Antibody variants against the SEA domain of mua-3

This site poses a problem of mixed chemistry: acidic and basic side chains lie among exposed aromatic rings, so a binder must cover nonpolar surface while accommodating charges of both signs. The target is the SEA domain of the Caenorhabditis elegans transmembrane cell adhesion receptor mua-3, and the binder is an antibody Fv.

Target sequence: EVQETPFELRVVTRDQRPLMYSTEFGSQKSPSYVEIVELFEKNMARTFGGTSLAPRYVNTKVDYITHPKTKNSSWDQGLLFKYEVQTTKSQSQPIDECELWKQMQASLDRTNGAIGGGSLRVASDTD

Starting design: VH: QVQLVQSGAEVKKPGASVKVSCKAFGYPFTFYYIHWVRQAPGQGLEWVGWISTGSGKTNYAQKFQGRVTMTRDTSISTAYMELSRLRSDDTAVYYCARNFPGRPILSIWGQGTMVTVSS VL: DIQMTQSPSSVSASVGDRVTIACRASESIILDLNWYQQRPGKAPQLLIYAASKLQSGVPSRFSGSGSGTDFTLTINSLQPEDFATYYCQQEYSVPWTFGGGTKLEIK

Predicted structure:
Amino acid sequence: EVQETPFELRVVTRDQRPLMYSTEFGSQKSPSYVEIVELFEKNMARTFGGTSLAPRYVNTKVDYITHPKTKNSSWDQGLLFKYEVQTTKSQSQPIDECELWKQMQASLDRTNGAIGGGSLRVASDTD
Amino acid sequence: QVQLVQSGAEVKKPGASVKVSCKAFGYPFTFYYIHWVRQAPGQGLEWVGWISTGSGKTNYAQKFQGRVTMTRDTSISTAYMELSRLRSDDTAVYYCARNFPGRPILSIWGQGTMVTVSS
Amino acid sequence: DIQMTQSPSSVSASVGDRVTIACRASESIILDLNWYQQRPGKAPQLLIYAASKLQSGVPSRFSGSGSGTDFTLTINSLQPEDFATYYCQQEYSVPWTFGGGTKLEIK
């Protein structure tokens, strides 16, 4: 059994090329959606594998993708990933969701925004 | 232990301004957004805006743009909402709320601050 | 702006009843729907996020369902502490908007 913690993240480039939202990312059956979700989930596993939380990390699951402009009118570029981080459940040592966020942000800082040091990169202007 | 504590009730005349405070306890203040939501007596909830406590960047509902200013003081873990040019229909309980880290789901709420605008 | 419409506006029910509250968005919000409970004189509290996910500490008698434009909150086996007003809220697009609320009263 797992504990799920919800996050969202704006990913702005893939292989240093701009990512732009299009209707293909709104369909979970589209090849573009499937491909980018698999890449995001793989790179996120690498993110947590390099942290003190690695023994508790189980998986990352993308629920859906939305246009970042819906959240901030100045955010023309990128894909807004809505996802859950799954960790092992423990009554005696519950996962601190703030610690998950901090570890993820520290990893992004070390890689200059590259998720898991991979090809997907987050925005430097985080708001 | 995680909580948001708001300043006390205010009575104001039309045309005045009010500044409500929201002090955070028990968590790293700058990792979150603070949202402000109001509720007129007997009415529903209305989102006013948010502030990123880390960067100070704000986003206001269009209805309040030009009348609301949200700020924070990271040294005392406190967010503020100032509403100017008050009208009687600004009478409401004003709540501050904190999101989940990294997602705007309002998980922790302050106790509310009643602002009454009457002549 | 996305309009959120709740129905009914109020409901009378007895302890042990099953209560269903509807929420409709004026356009698709996918799964960006949260439910809050507000007890009289208290601040709202998060019950459900992402349409169906229970917040930690929320009793299992609460459940949420739906996607797109039509969402439902269900309370199985109503308890005395469930007297409150329930609000849906979309987090899809700024400004975030709430439904008008459903007041649950004891019969």
């Amino acid at each position: 059994e797992v504990q799920e913690t919800p996050f969202e993240l704006r990913v702005v480039t893939r292989d240093q090329r701009p990512l732009m939202y299009s209707t293909e990312f709104g369909s979970q059956k589209s090849p573009s959606y499937v491909e980018i979700v698999e890449l995001f989930e793989k790179n996120m596993a690498r993110t947590f594998g390099g942290t003190s939380l690695a023994p508790r990390y189980v998986n990352t699951k993308v629920d859906y993708i939305t246009h970042p402009k819906t959240k901030n009118s100045s955010w023309d570029q990128g894909l807004l990933f809505k996802y859950e981080v799954q960790t092992t459940k423990s009554q005696s040592q519950p996962i601190d969701e703030c610690e998950l966020w901090k570890q993820m942000q520290a990893s992004l800082d070390r890689t200059n925004g590259a998720i898991g040091g991979g090809s997907l990169r987050v925005a430097s202007d985080t708001d | 232990q995680v909580q948001l504590v708001q300043s006390g009730a205010e009575v104001k005349k039309p045309g005045a301004s009010v500044k409500v405070s929201c002090k955070a306890f028990g968590y790293p203040f700058t990792f979150y957004y603070i949202h402000w939501v109001r509720q007129a007596p007997g009415q529903g909830l209305e989102w006013v805006g948010w502030i990123s406590t880390g960067s100070g960047k704000t986003n206001y509902a269009q209805k309040f743009q030009g009348r609301v200013t949200m700020t924070r003081d990271t040294s005392i873990s406190t967010a503020y909402m100032e509403l100017s040019r008050l009208r009687s229909d600004d009478t409401a309980v004003y709540y501050c709320a904190r999101n989940f880290p990294g997602r705007p789901i309002l998980s922790i709420w302050g106790q509310g601050t009643m602002v009454t605008v009457s002549s | 702006d996305i309009q959120m419409t709740q129905s009914p506006s109020s409901v009378s029910a007895s302890v042990g009843d099953r209560v269903t509250i509807a929420c409709r968005a004026s356009e698709s919000i996918i799964l960006d729907l949260n439910w809050y409970q507000q007890r009289p004189g208290k601040a709202p509290q998060l019950l459900i996020y992402a349409a169906s996910k229970l917040q930690s500490g929320v009793p299992s008698r609460f459940s949420g369902s739906g996607s797109g434009t039509d969402f439902t909150l269900t309370i199985n086996s109503l308890q005395p502490e469930d007297f409150a007003t329930y609000y849906c809220q979309q987090e899809y697009s700024v400004p975030w908007t709430f439904g008008g609320g459903t007041k649950l009263e004891i019969k």

Every structure and every effect on binding here is a computed prediction, not a measurement. HC and LC mark the binder's heavy and light chains, numbered sequentially rather than by an antibody scheme. Each candidate is built on and compared with the incumbent, the best design so far.

1. LC L31, in CDR-L1, rests against target Y64. Is LC L31R worth ordering for tighter binding? Result: Predicted binding is about the same, and the incumbent stays. Arginine adds a salt bridge to target D63 and backbone hydrogen bonds, but HC R103 loses its hydrogen bond to target Y64, possibly offsetting the gain.

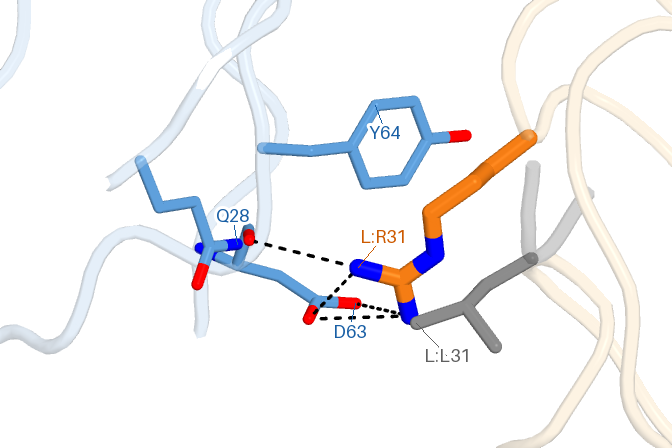
LC L31R near target Q28, D63 and Y64, with the old side chain gray, the new one orange and target residues blue. Here and below, any dashes link polar atoms that lie close in one sampled model; the text counts only contacts that most of the models share.

2. HC I105 touches target P6, while LC P95 has no steady target contact. Would HC I105G with LC P95H bind better or worse? Result: Far worse, by prediction. No reliable binding pose emerges. Glycine may loosen CDR-H3, or losing proline may reshape CDR-L3, but the effects cannot be separated.

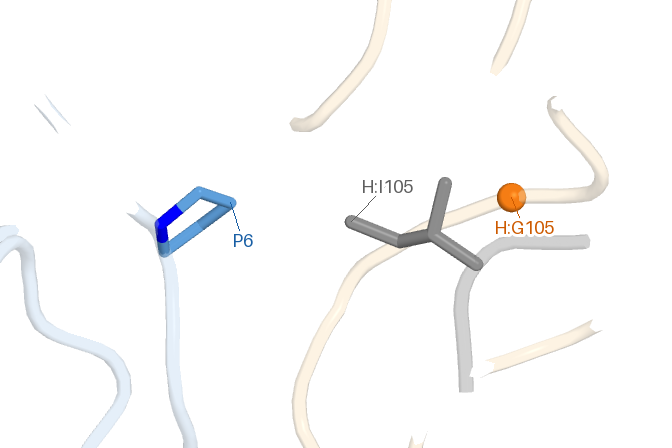
HC I105G beside target P6.

3. HC S52, in CDR-H2, grazes target D127. Is HC S52K enhancing, neutral or detrimental? Result: Neutral for computed affinity. Lysine forms a salt bridge with target D127 while HC Y33 loses its hydrogen bond there, suggesting an exchange of partners with little net benefit.

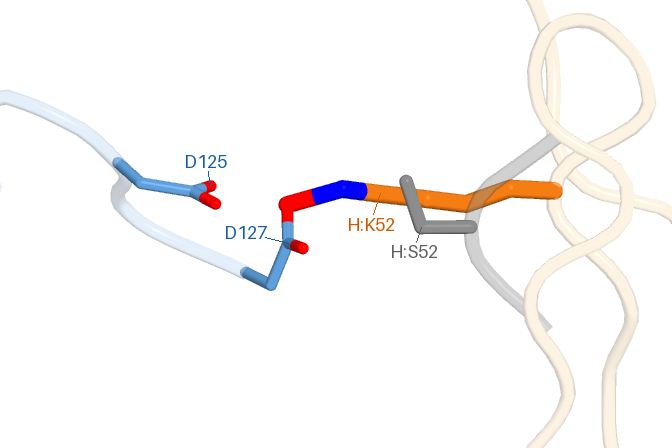
HC S52K near target D125 and D127.

4. HC S52 lies at target D127 and LC L31 against target Y64. Does combining HC S52K and LC L31R leave binding intact? Result: Yes, predicted binding is essentially untouched. The lysine pairs with target D125 and the arginine with target D63. These salt bridges may only repay the cost of displacing water and the hydrogen bonds lost elsewhere.

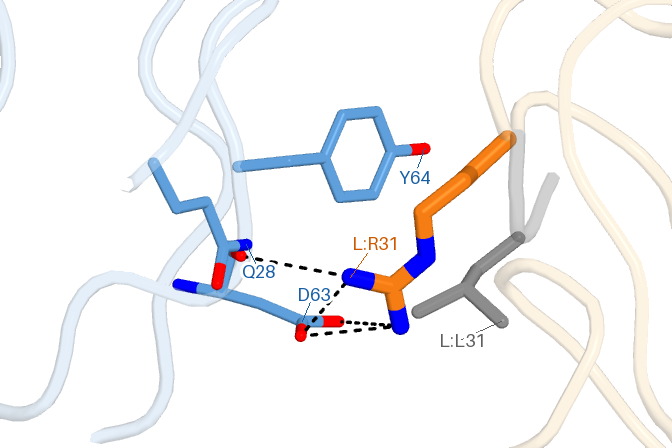
LC L31R with target Q28, D63 and Y64.

5. HC Y32 contacts target C98, and HC G102 shares a backbone hydrogen bond with target E8. Would ordering HC Y32M with HC G102I buy stronger binding? Result: Expected binding is about the same. Methionine makes only faint contact. Isoleucine gives up the backbone bond but packs against target E8 and W101, which may compensate.

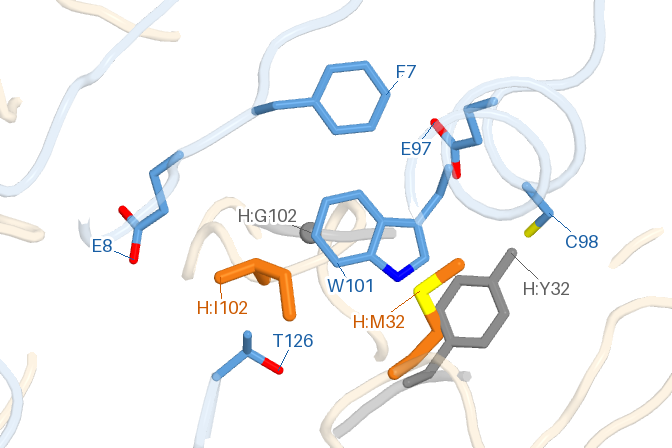
HC G102I and HC Y32M among target E8, E97, C98 and W101.

6. HC G102 bonds to the backbone of target E8, and HC P104 packs against that residue. Would HC G102M with HC P104S bind better or worse? Result: Probably worse, as modelled. Methionine meets target W101, and serine only brushes target K71. Both positions let go of target E8, a plausible cause.

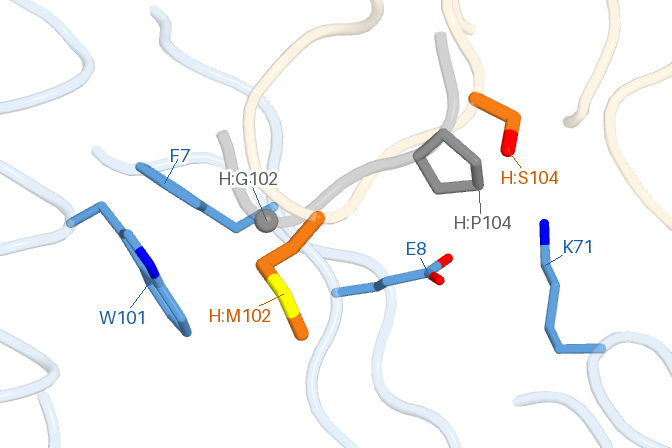
HC G102M and HC P104S near target E8, K71 and W101.

7. LC V94, in CDR-L3, shares a backbone hydrogen bond with target T70. Is LC V94E enhancing, neutral or detrimental? Result: Neutral, by prediction. The bond disappears and glutamate scarcely reaches target K71, but a new hydrogen bond from HC N59 to that lysine may make up the difference.

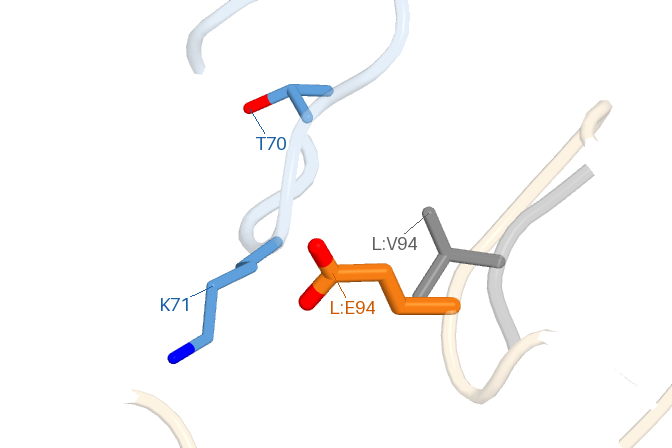
LC V94E beside target T70 and K71.

8. HC F31 leans on target K102, and LC V94 bonds to target T70. Does HC F31K with LC V94E leave binding intact? Result: No, it probably impairs predicted binding. The new lysine contacts target C98, and glutamate finds no steady partner. Since LC V94E alone is neutral, suspicion falls on replacing an aromatic ring with a positive charge near target K102.

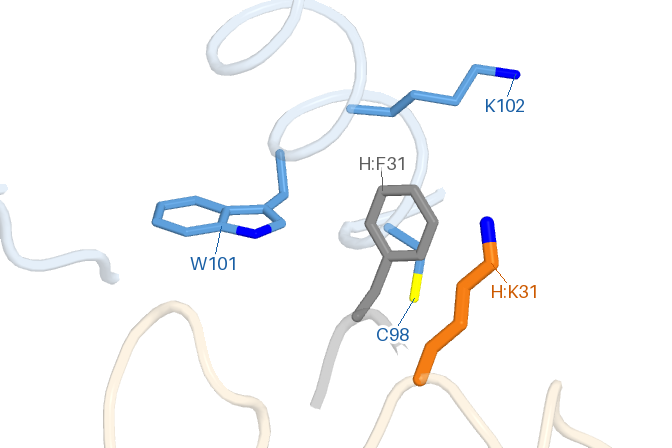
HC F31K with target C98, W101 and K102.

9. HC P101 sits against target E97 and W101, while LC K53 pairs with target E4 and touches target E84. Is HC P101R with LC K53H worth ordering? Result: No, predicted binding drops sharply. Without a dependable pose, contacts cannot explain why. Arginine may fit poorly against the target helix, and mostly uncharged histidine would weaken the salt bridge.

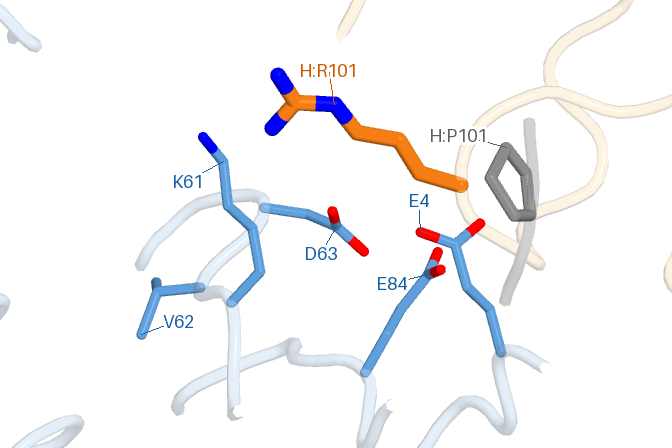
HC P101R, with the old binder laid onto the new pose, near target E4, K61, D63 and E84.

10. LC L31 contacts target Y64, and LC V94 bonds to target T70. Would LC L31M with LC V94L bind better or worse? Result: Probably worse than the incumbent, as computed. Methionine keeps the contact, but leucine loses the backbone bond. Neighboring LC I30 and LC Y92 also shed packing, so even conservative substitutions may unsettle these loops.

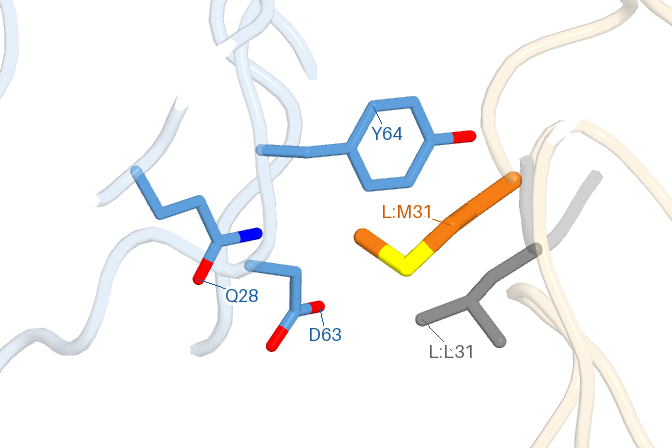
LC L31M near target Q28, D63 and Y64.

11. HC P101 touches target E97 and W101, and LC L31 touches target Y64. Is HC P101I with LC L31K enhancing, neutral or detrimental? Result: Neutral for predicted affinity. Isoleucine extends its packing to target F7 and C98, and lysine stays on target Y64. Losses elsewhere, including HC F100 against target E97, may cancel the gains.

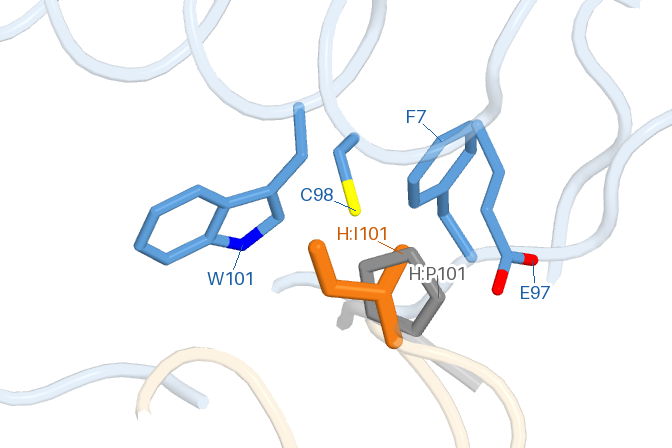
HC P101I among target F7, E97, C98 and W101.

12. HC S52 skims target D127, and LC V94 holds the backbone of target T70. Does HC S52K with LC V94D leave binding intact? Result: Yes, and predicted binding improves slightly, so both substitutions enter the incumbent. Lysine forms a salt bridge with target D125, and aspartate lies against target K71. Matching charges at both loops may help, though HC S52K alone is neutral and LC V94D is not isolated.

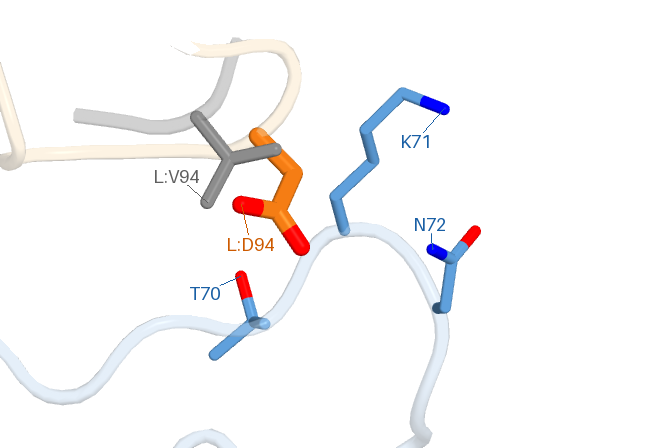
LC V94D beside target T70, K71 and N72.

13. HC G102 bonds to target E8, while LC L31 now both packs against target Y64 and makes a backbone hydrogen bond to it. Should HC G102K with LC L31F be ordered? Result: Predicted binding is probably worse. Phenylalanine keeps those contacts and adds target Q28. Lysine moves to target W101, and HC P104 also leaves target E8, which may explain the decline.

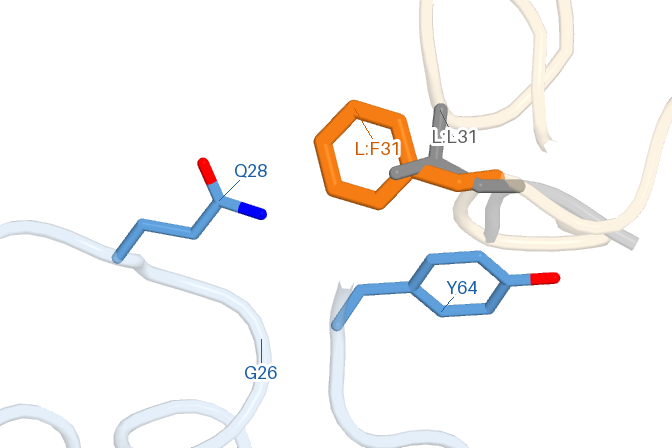
LC L31F near target G26, Q28 and Y64.

14. HC P104 rests on target E8, and LC L31 on target Y64. Would HC P104N with LC L31V bind better or worse? Result: Worse, as modelled. Asparagine trades packing for a backbone hydrogen bond to target E8, while valine loses the backbone bond to target Y64. Either change could be responsible.

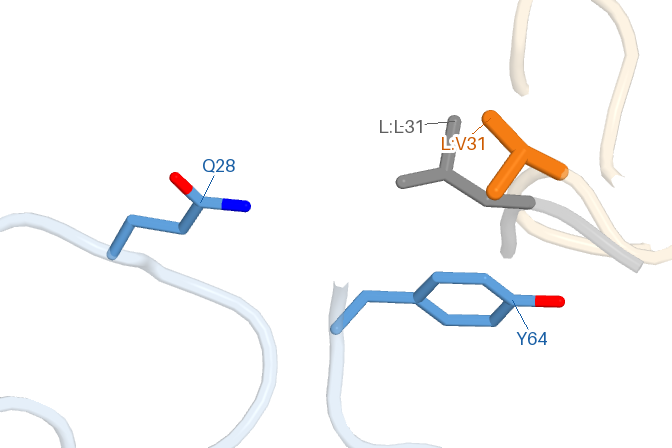
LC L31V with target Q28 and Y64.

15. HC P101, in CDR-H3, packs against target W101 in the incumbent. Is HC P101E enhancing, neutral or detrimental? Result: Enhancing for predicted affinity, and the substitution is carried forward. Glutamate keeps the packing and adds a hydrogen bond to target W101, while HC Y32 gains contact with target E97. A carboxylate can accept a bond from tryptophan's ring NH, which likely explains the fit.

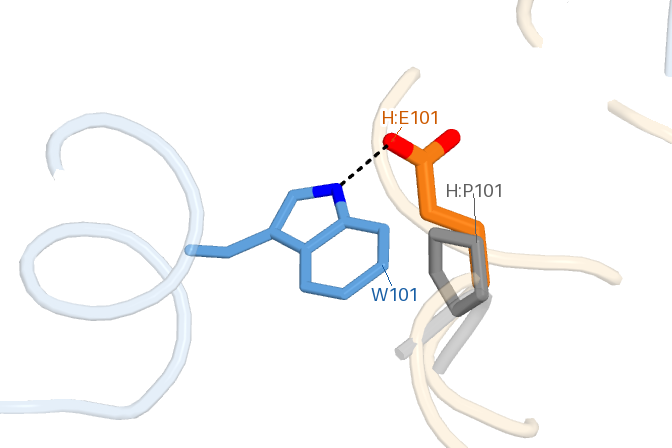
HC P101E beside target W101.

16. HC F100 nestles among target F7, E97, C98 and W101. LC E91 pairs with target K82 but lies near the like charge of target E8. Does HC F100N with LC E91L leave binding intact? Result: No, it severely impairs predicted binding. Asparagine hardly reaches the target, and leucine has no lasting contact. Losing both aromatic packing and a salt bridge apparently outweighs any relief from repulsion.

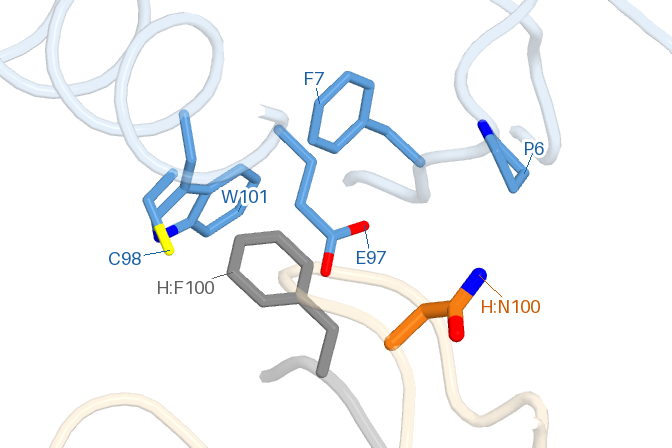
HC F100N among target F7, E97, C98 and W101.

17. HC R103 lies against target P6, F7 and the similarly charged K82. Is HC R103F worth ordering for tighter binding? Result: Expected binding is about the same, so arginine stays. Phenylalanine still covers target P6 and F7, suggesting that packing matters more than charge here.

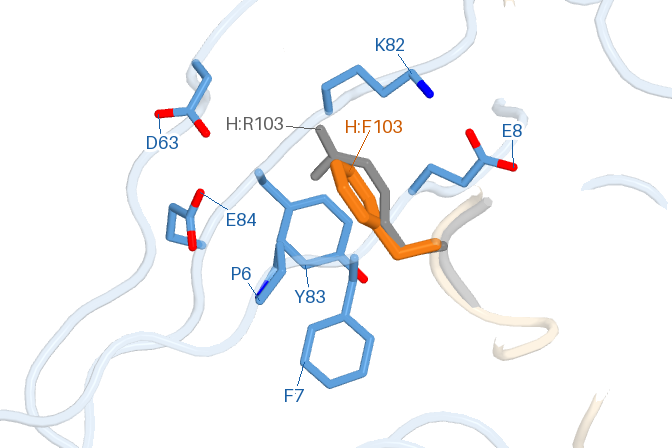
HC R103F near target P6, F7, E8 and K82.

18. HC P104 contacts target E8, and LC L31 contacts target Y64. Would HC P104S with LC L31R bind better or worse? Result: Better, by prediction, and this becomes the incumbent. Serine hydrogen-bonds to target E8 through backbone and side chain, and HC R103 gains a salt bridge there. LC R31 keeps target Y64 and pairs with target D63, while LC K53 loses salt bridges. Neither substitution belongs to an earlier improvement, so the benefit may depend on their pairing or on the changes already carried forward.

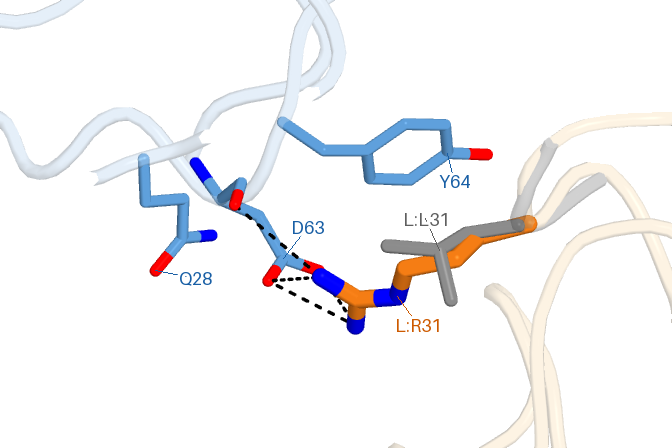
LC L31R beside target Q28, D63 and Y64.

The best design overall is candidate 18, carrying HC S52K, HC P101E, HC P104S, LC L31R and LC V94D. It is predicted to bind far better than the start, with a confidently modelled interface.

Final design: VH: QVQLVQSGAEVKKPGASVKVSCKAFGYPFTFYYIHWVRQAPGQGLEWVGWIKTGSGKTNYAQKFQGRVTMTRDTSISTAYMELSRLRSDDTAVYYCARNFEGRSILSIWGQGTMVTVSS VL: DIQMTQSPSSVSASVGDRVTIACRASESIIRDLNWYQQRPGKAPQLLIYAASKLQSGVPSRFSGSGSGTDFTLTINSLQPEDFATYYCQQEYSDPWTFGGGTKLEIK

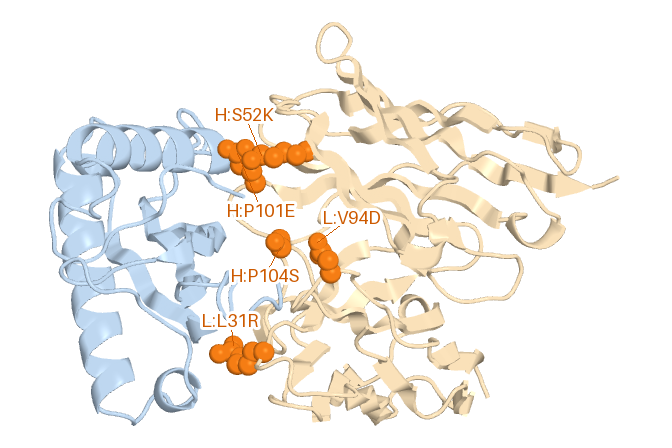
The whole final complex, with the target pale blue, the binder pale orange and side chains that differ from the start as orange spheres.

What does this target want from a binder? The predictions favor aromatic side chains at HC 31 and HC 100 against the helical patch around target C98 and W101, with glutamate at HC 101 as a hydrogen-bond acceptor. That glutamate is the only improvement traced to a single substitution. Along the target strand from P6 to E8, they favor glycine at HC 102, a large side chain at HC 103, serine at HC 104 alongside that glycine, and isoleucine retained at HC 105.

Around this core, the favored design matches charges: LC R31 with target D63, LC E91 with target K69 and K82, and HC K52 near the target's acidic tail. Added salt bridges alone often leave predicted affinity unchanged.

The predictions disfavor stripping away the core's nonpolar side chains or releasing target E8 at both HC 102 and HC 104. Candidates with positive charge at HC 31, HC 101 or HC 102 also appear to fare worse. These warnings all come from paired substitutions, so blame at any one position remains an inference.